Biochemist: The target is a PX domain-containing protein from Cucujiformia.

Target sequence: MACFWFNQNKTRIEIPSTEEIANVTFYKIQVFVGEFNWTVNHRYSEFYQLHNQLVVDHGVSKDILPSKKVIRNKHLMFIENRRKGLEEYLQKILIFLKTNYAQVVCRFFTF

Starting minibinder: NKKEREKKVKKLSPAARKVYRKLKRKTKGNPKALDKFLKLVEKMQKKFGVSELPEELLMIASAVASSALQ

Predicted structure:
Amino acid sequence: MACFWFNQNKTRIEIPSTEEIANVTFYKIQVFVGEFNWTVNHRYSEFYQLHNQLVVDHGVSKDILPSKKVIRNKHLMFIENRRKGLEEYLQKILIFLKTNYAQVVCRFFTF
Amino acid sequence: NKKEREKKVKKLSPAARKVYRKLKRKTKGNPKALDKFLKLVEKMQKKFGVSELPEELLMIASAVASSALQ
């Protein structure tokens, strides 16, 4: 029974901001589960790894994750667009999985 | 208060102590995060009337405690 608490409670997320650490963009994810809320930080490659597992194991559509391609000459606009896309992605994942969250999803939201 | 914190750690279940050690490494021993984790575990145990918390709740407590550093 992975994700027991997540599946027993209303789960919601936002990605309100980003942070640059050692030239890597981290997306600050605000997580709400029942009465608890907290933040976790993830970089794009971690979303990509999560997505690949969800596609294989849970039938998630390949094309709902924002593109892996980096646009260097408009860095701030690229990052803001990606932030919005990753937020929408996670919200779609929560709707698709509903009360059947896999352990990989719950770990993604706690680590 | 390092001595008080270590007394509380000795009283943790094996599962809770494992999560505490992960939090300690993640936060580089930051006492604010460690104390918040211990307080939150105690509050949850009291609220649910249990002597041990399942791993998922321990992970949530750790996430809440580490995010308090922000």

Structural biologist: All structures and binding outcomes here are computational predictions, and none has been measured.

Biochemist: The first mutant combines Leu40→Phe and Leu57→Ala in the binder. What do those leucines touch?

Structural biologist: Leu40, in helix 3, has no stable target contact; Leu57, in helix 4, rests against the target's Trp5. The mutant ranks worse, with no reliable pose. Alanine may leave Trp5 poorly covered, though either mutation could be responsible.

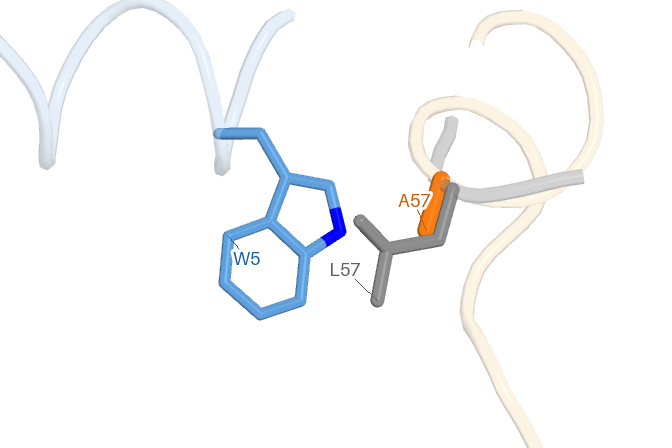
Leu57→Ala beside target Trp5, with the old side chain gray, the new one orange and target residues blue. Only one of the repeated predictions is pictured each time, with dashes for its possible hydrogen bonds; only those that persist from model to model count as bonds in the text.

Biochemist: What about Phe48→Leu with Ile60→Ala?

Structural biologist: Phe48, in helix 3, contacts target Trp5. Ile60, in helix 4, sits among the target's Trp5, Phe6, Phe36 and Trp38. Predicted binding is reduced, and the binder cannot be placed confidently. Shrinking Ile60 plausibly leaves a cavity among those rings, but it is not tested alone.

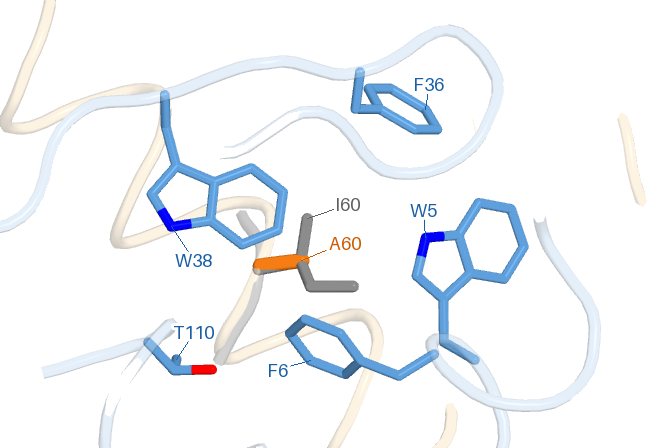
Ile60→Ala with target Trp5, Phe6, Phe36, Trp38 and Thr110.

Biochemist: And Lys22→Ala with Leu57→Phe?

Structural biologist: Lys22, in helix 2, has no consistent partner on the target, while Leu57 meets target Trp5. This ranks worse, without a dependable pose. Position 57 may need leucine's shape as well as its hydrophobicity, though losing the lysine could contribute.

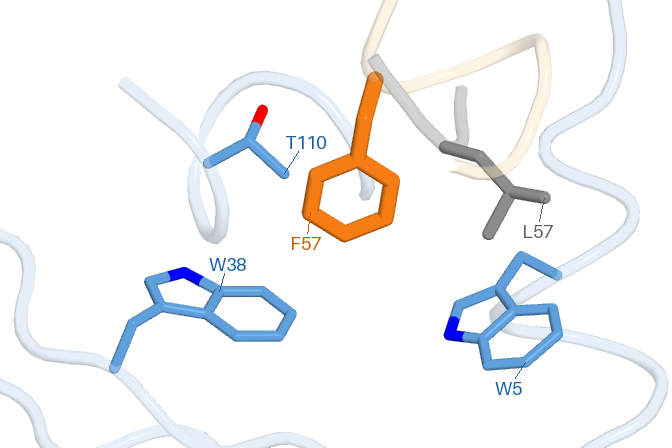
Leu57→Phe with target Trp5, Trp38 and Thr110.

Biochemist: What does Phe48→Glu do by itself?

Structural biologist: It replaces a ring lying against target Trp5. Predicted binding is greatly improved, and this becomes the incumbent. Glu48 makes no steady contact, but binder Met59 gains target Cys106, and binder Ser67 trades packing against target Thr39 for a hydrogen bond to its backbone. Binder Glu56 loses its packing on target Phe4. Perhaps a polar residue at 48 lets helix 4 settle better.

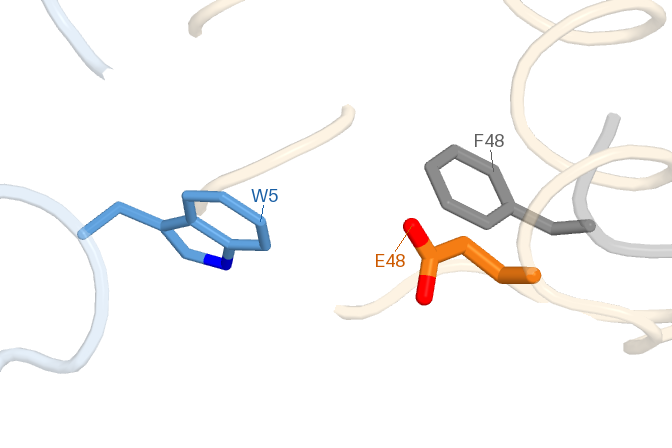
Phe48→Glu near target Trp5.

Biochemist: With Glu48 in place, how does Met44→Glu with Val64→Ile fare?

Structural biologist: Met44, in helix 3, touches target Phe36; Val64, in helix 4, touches target Phe36 and Trp38. The pair ranks far worse. Both replacements keep those partners, but the pose shifts. Binder Leu57 gains target Phe36, while Met59 loses target Cys106 and Arg107, and Ser67 loses its hydrogen bond. That displacement may explain the drop, without singling out either mutation.

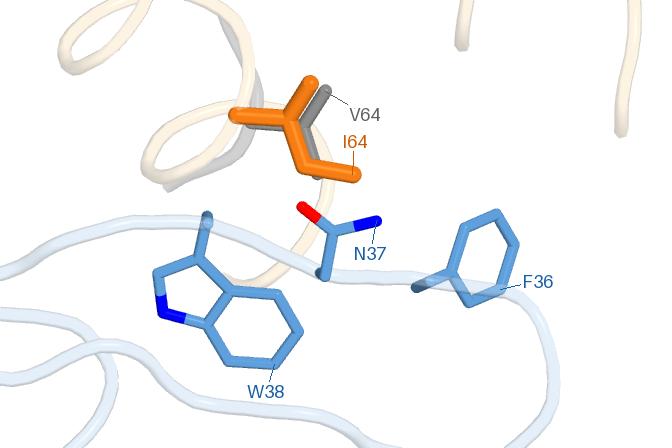
Val64→Ile with target Phe36, Asn37 and Trp38.

Biochemist: Suppose Val64→Ile comes with Ala61→Met instead?

Structural biologist: Ala61, in helix 4, makes no lasting target contact, and Val64 lies on target Phe36 and Trp38. Predicted binding is essentially unchanged, so the incumbent stays. Met61 reaches Phe36, and Ile64 keeps both rings. Isoleucine seems tolerable here, unless the two effects cancel.

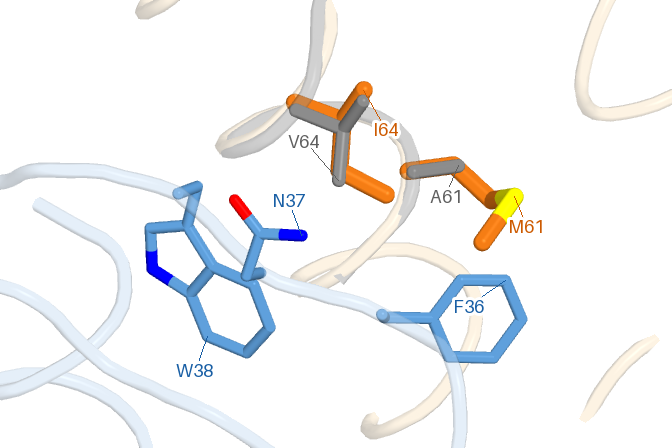
Val64→Ile and Ala61→Met with target Phe36, Asn37 and Trp38.

Biochemist: What about Ser66→Ile alone?

Structural biologist: Ser66, in helix 4, has no regular target contact. The mutation is predicted to impair binding. Ile66 finds no partner either; binder Glu56 regains target Phe4, and Met59 loses target Cys106. In this background, the added hydrophobic surface apparently goes unused.

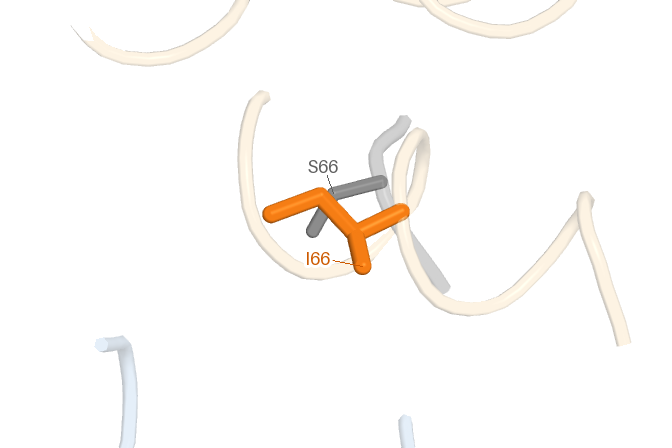
Ser66→Ile, with no target residue close enough to draw.

Biochemist: And Met59→Glu?

Structural biologist: Met59, in helix 4, nestles against the target's Cys106, Arg107 and Thr110. Glutamate is predicted to bind far worse, and no convincing pose emerges. Despite the nearby arginine, this spot probably needs nonpolar packing, and burying a carboxylate is costly.

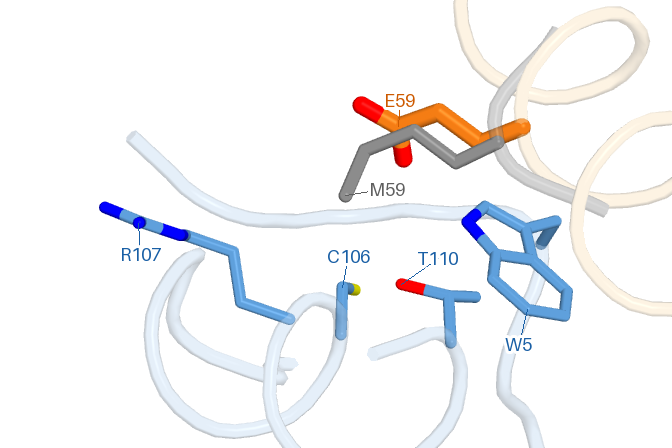
Met59→Glu with target Trp5, Cys106, Arg107 and Thr110.

Biochemist: How does Met44→Glu do alongside Ser62→Gly?

Structural biologist: Met44 leans on target Phe36, while Ser62, in helix 4, has no stable contact. The mutant ranks better and is the new incumbent. Glu44 still touches Phe36, and Gly62 grazes target Phe111. Binder Lys26 gains Phe111 and Leu57 gains Phe36, although Met59 loses target Arg107. Removing the serine side chain may make room for Phe111, but the two mutations share the credit.

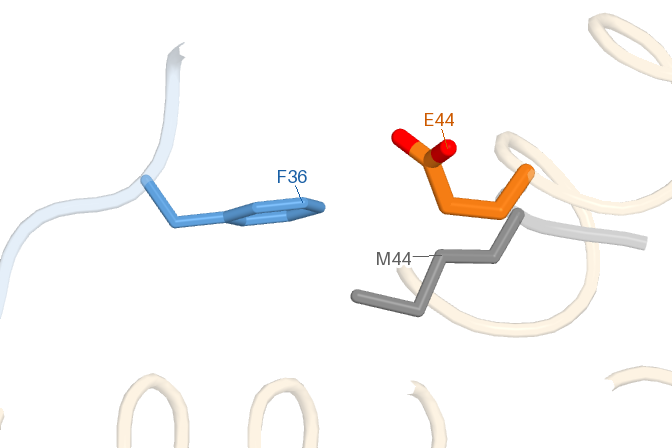
Met44→Glu beside target Phe36.

Biochemist: Carrying those forward, what happens with Glu56→Arg and Ser67→Arg?

Structural biologist: Both sit in helix 4. Glu56 lies along target Cys3 through Phe6 and hydrogen-bonds to the backbone of Phe4, Trp5 and Phe6. Ser67 touches target Trp38 and bonds to the Thr39 backbone. Predicted binding is sharply reduced, with no trustworthy pose. A carboxylate can accept hydrogen bonds from backbone amides, which arginine's side chain cannot, and arginine may also crowd position 67.

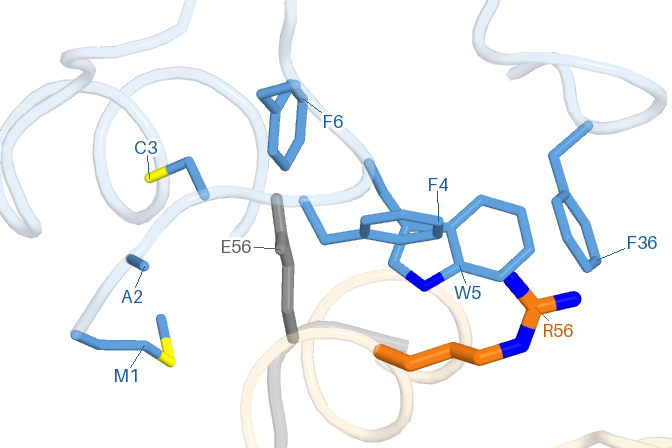
Glu56→Arg, laid onto the earlier design's pose, with target Met1 through Phe6 and Phe36.

Biochemist: And Glu55→Arg with Glu56→Tyr?

Structural biologist: Glu55, in helix 4, contacts target Met1, and Glu56 holds the target backbone just beyond it. This ranks far worse, and its placement is uncertain. Tyrosine probably cannot reproduce the carboxylate's hydrogen bonds; the neighboring charge reversal may also matter.

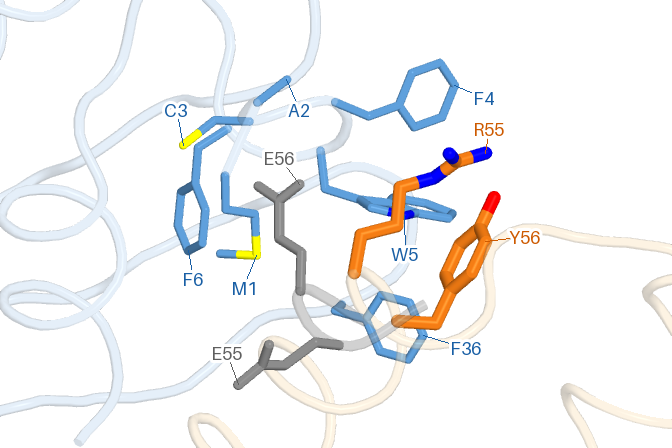
Glu56→Tyr and Glu55→Arg, laid onto the earlier design's pose, with target Met1 through Phe6 and Phe36.

Biochemist: What about two valines, Glu44→Val and Glu56→Val?

Structural biologist: Glu44 touches target Phe36, and Glu56 binds that same stretch of target backbone. The mutant is predicted to bind much worse and lacks a reliable pose. Valine's side chain makes no hydrogen bonds. Every replacement of Glu56 has another mutation alongside, but together they suggest that its carboxylate anchors the target's N-terminal loop.

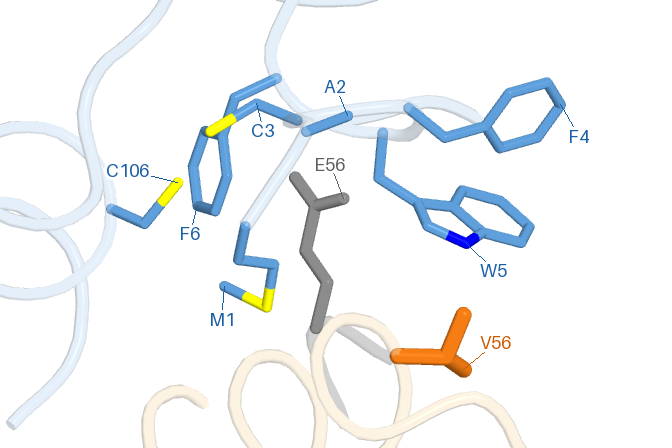
Glu56→Val, laid onto the earlier design's pose, with target Met1 through Phe6 and Cys106.

Biochemist: How does Leu23→Ala with Ser67→Gly fare?

Structural biologist: Leu23, in helix 2, rests on target Phe111; Ser67 meets target Trp38 and Thr39. Predicted binding is greatly reduced, leaving no clear pose. Trimming both likely removes support in two places, and glycine may loosen the end of helix 4.

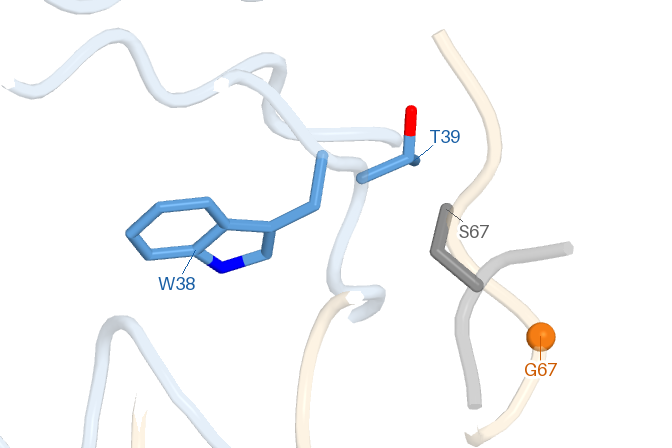
Ser67→Gly with target Trp38 and Thr39.

Biochemist: What about Leu57→Tyr and Val64→Phe?

Structural biologist: Leu57 touches target Trp5 and Phe36, and Val64 touches target Phe36 and Trp38. The pair ranks far worse. Tyr57 keeps its partners, but Phe64 loses Trp38, and binder Glu44 loses Phe36. The rings may be too bulky for an already aromatic surface.

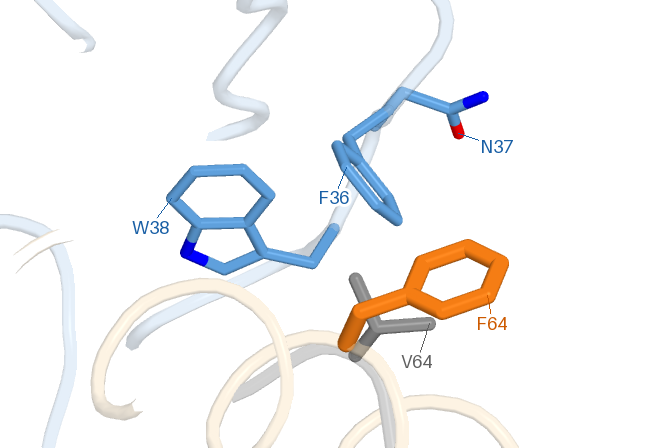
Val64→Phe with target Phe36, Asn37 and Trp38.

Biochemist: And Lys47→Glu alone?

Structural biologist: Lys47, in helix 3, forms a salt bridge with target Glu35 in the starting design but only brushes it in the incumbent. The mutation is predicted to impair binding. Glu47 has no steady contact, probably because an attraction between opposite charges becomes a repulsion.

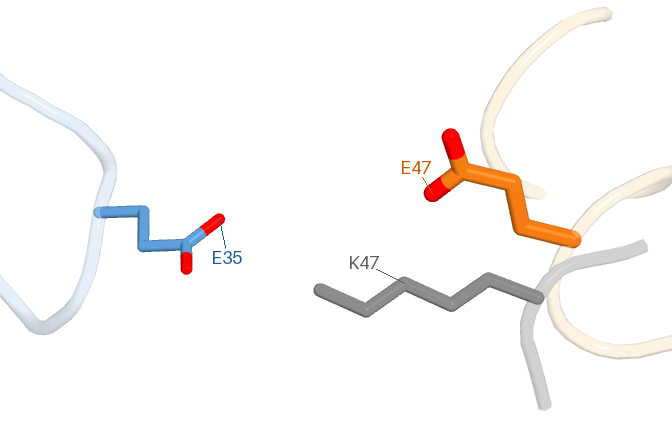
Lys47→Glu near target Glu35.

Biochemist: What if Leu57→Tyr accompanies Gly62→Ser?

Structural biologist: Leu57 lies against target Trp5 and Phe36, and Gly62 just reaches target Phe111. This is predicted to bind far worse. Tyr57 retains both partners, but Ser62 has none. Binder Lys26 loses Phe111 and Glu44 loses Phe36, while Met59 regains target Arg107. That fits the idea that glycine admits Phe111, although tyrosine could also account for the drop.

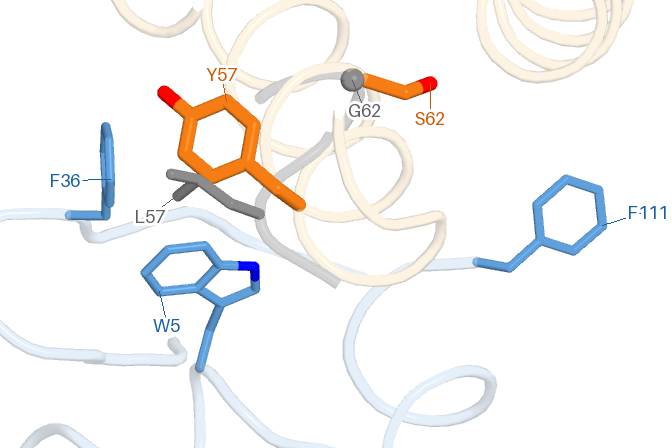
Leu57→Tyr and Gly62→Ser with target Trp5, Phe36 and Phe111.

Biochemist: How about Val19→Phe with Pro54→Ile?

Structural biologist: Val19, in helix 2, contacts target Phe111, and Pro54, in the loop before helix 4, skims target Trp5. The mutant ranks much worse, with no credible pose. Phenylalanine might crowd Phe111, or losing proline might unsettle the loop that positions Glu56.

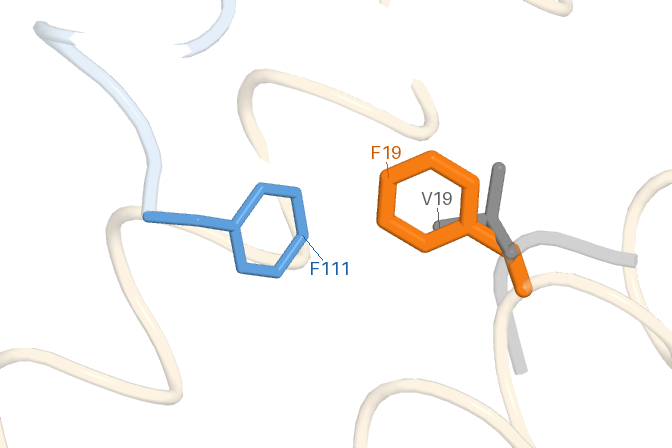
Val19→Phe beside target Phe111.

Biochemist: And Ala61→Met together with Ser66→Ile?

Structural biologist: Neither original residue has a stable target contact. Predicted binding is improved, making this the incumbent. Met61 reaches target Phe36, and Ile66 now meets target Phe111. Binder Ile60 gains target Val33, Glu56 exchanges target Cys3 for Tyr101, and Glu44 loses Phe36. Ile66 ranks worse alone in the earlier background, so its value may depend on Met61 or on Gly62 letting Phe111 approach.

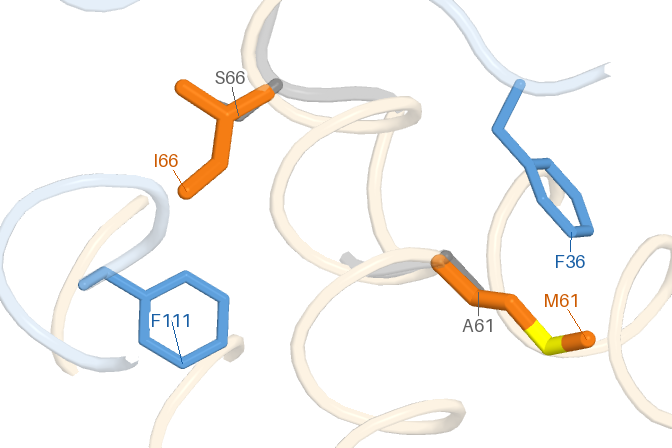
Ala61→Met and Ser66→Ile with target Phe36 and Phe111.

Biochemist: Which design is best overall?

Structural biologist: That last one, carrying Met44→Glu, Phe48→Glu, Ala61→Met, Ser62→Gly and Ser66→Ile. It ranks far better than the start, with a confidently predicted interface.

Final sequence: NKKEREKKVKKLSPAARKVYRKLKRKTKGNPKALDKFLKLVEKEQKKEGVSELPEELLMIMGAVAISALQ

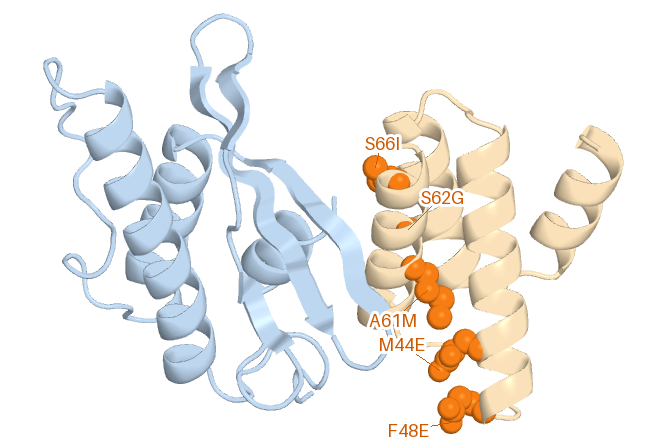
The final complex, with the target pale blue, the binder pale orange and side chains that differ from the start as orange spheres.

Biochemist: So what does this target want from a binder?

Structural biologist: The predictions favor aliphatic side chains on helix 4 against the target's aromatic rings. Binder Ile60 sits centrally among target Trp5, Phe6, Phe36 and Trp38, flanked by Leu57, Met61, Ala63 and Val64. Met59 covers target Cys106 and Thr110. Binder Lys22, Leu23, Lys26 and Ile66 surround target Phe111, with Gly62 apparently leaving room.

Around that core, they favor glutamate at binder position 56 by the target's N-terminal loop, serine at 67 for the target's Thr39 backbone, lysine at 47 opposite target Glu35, and glutamate over phenylalanine at 48. They argue against an acid at 47 or 59 and, less certainly because those mutations come in pairs, against replacing Glu56 or Ser67, shrinking positions 23, 57 or 60, or putting rings at 19, 57 or 64.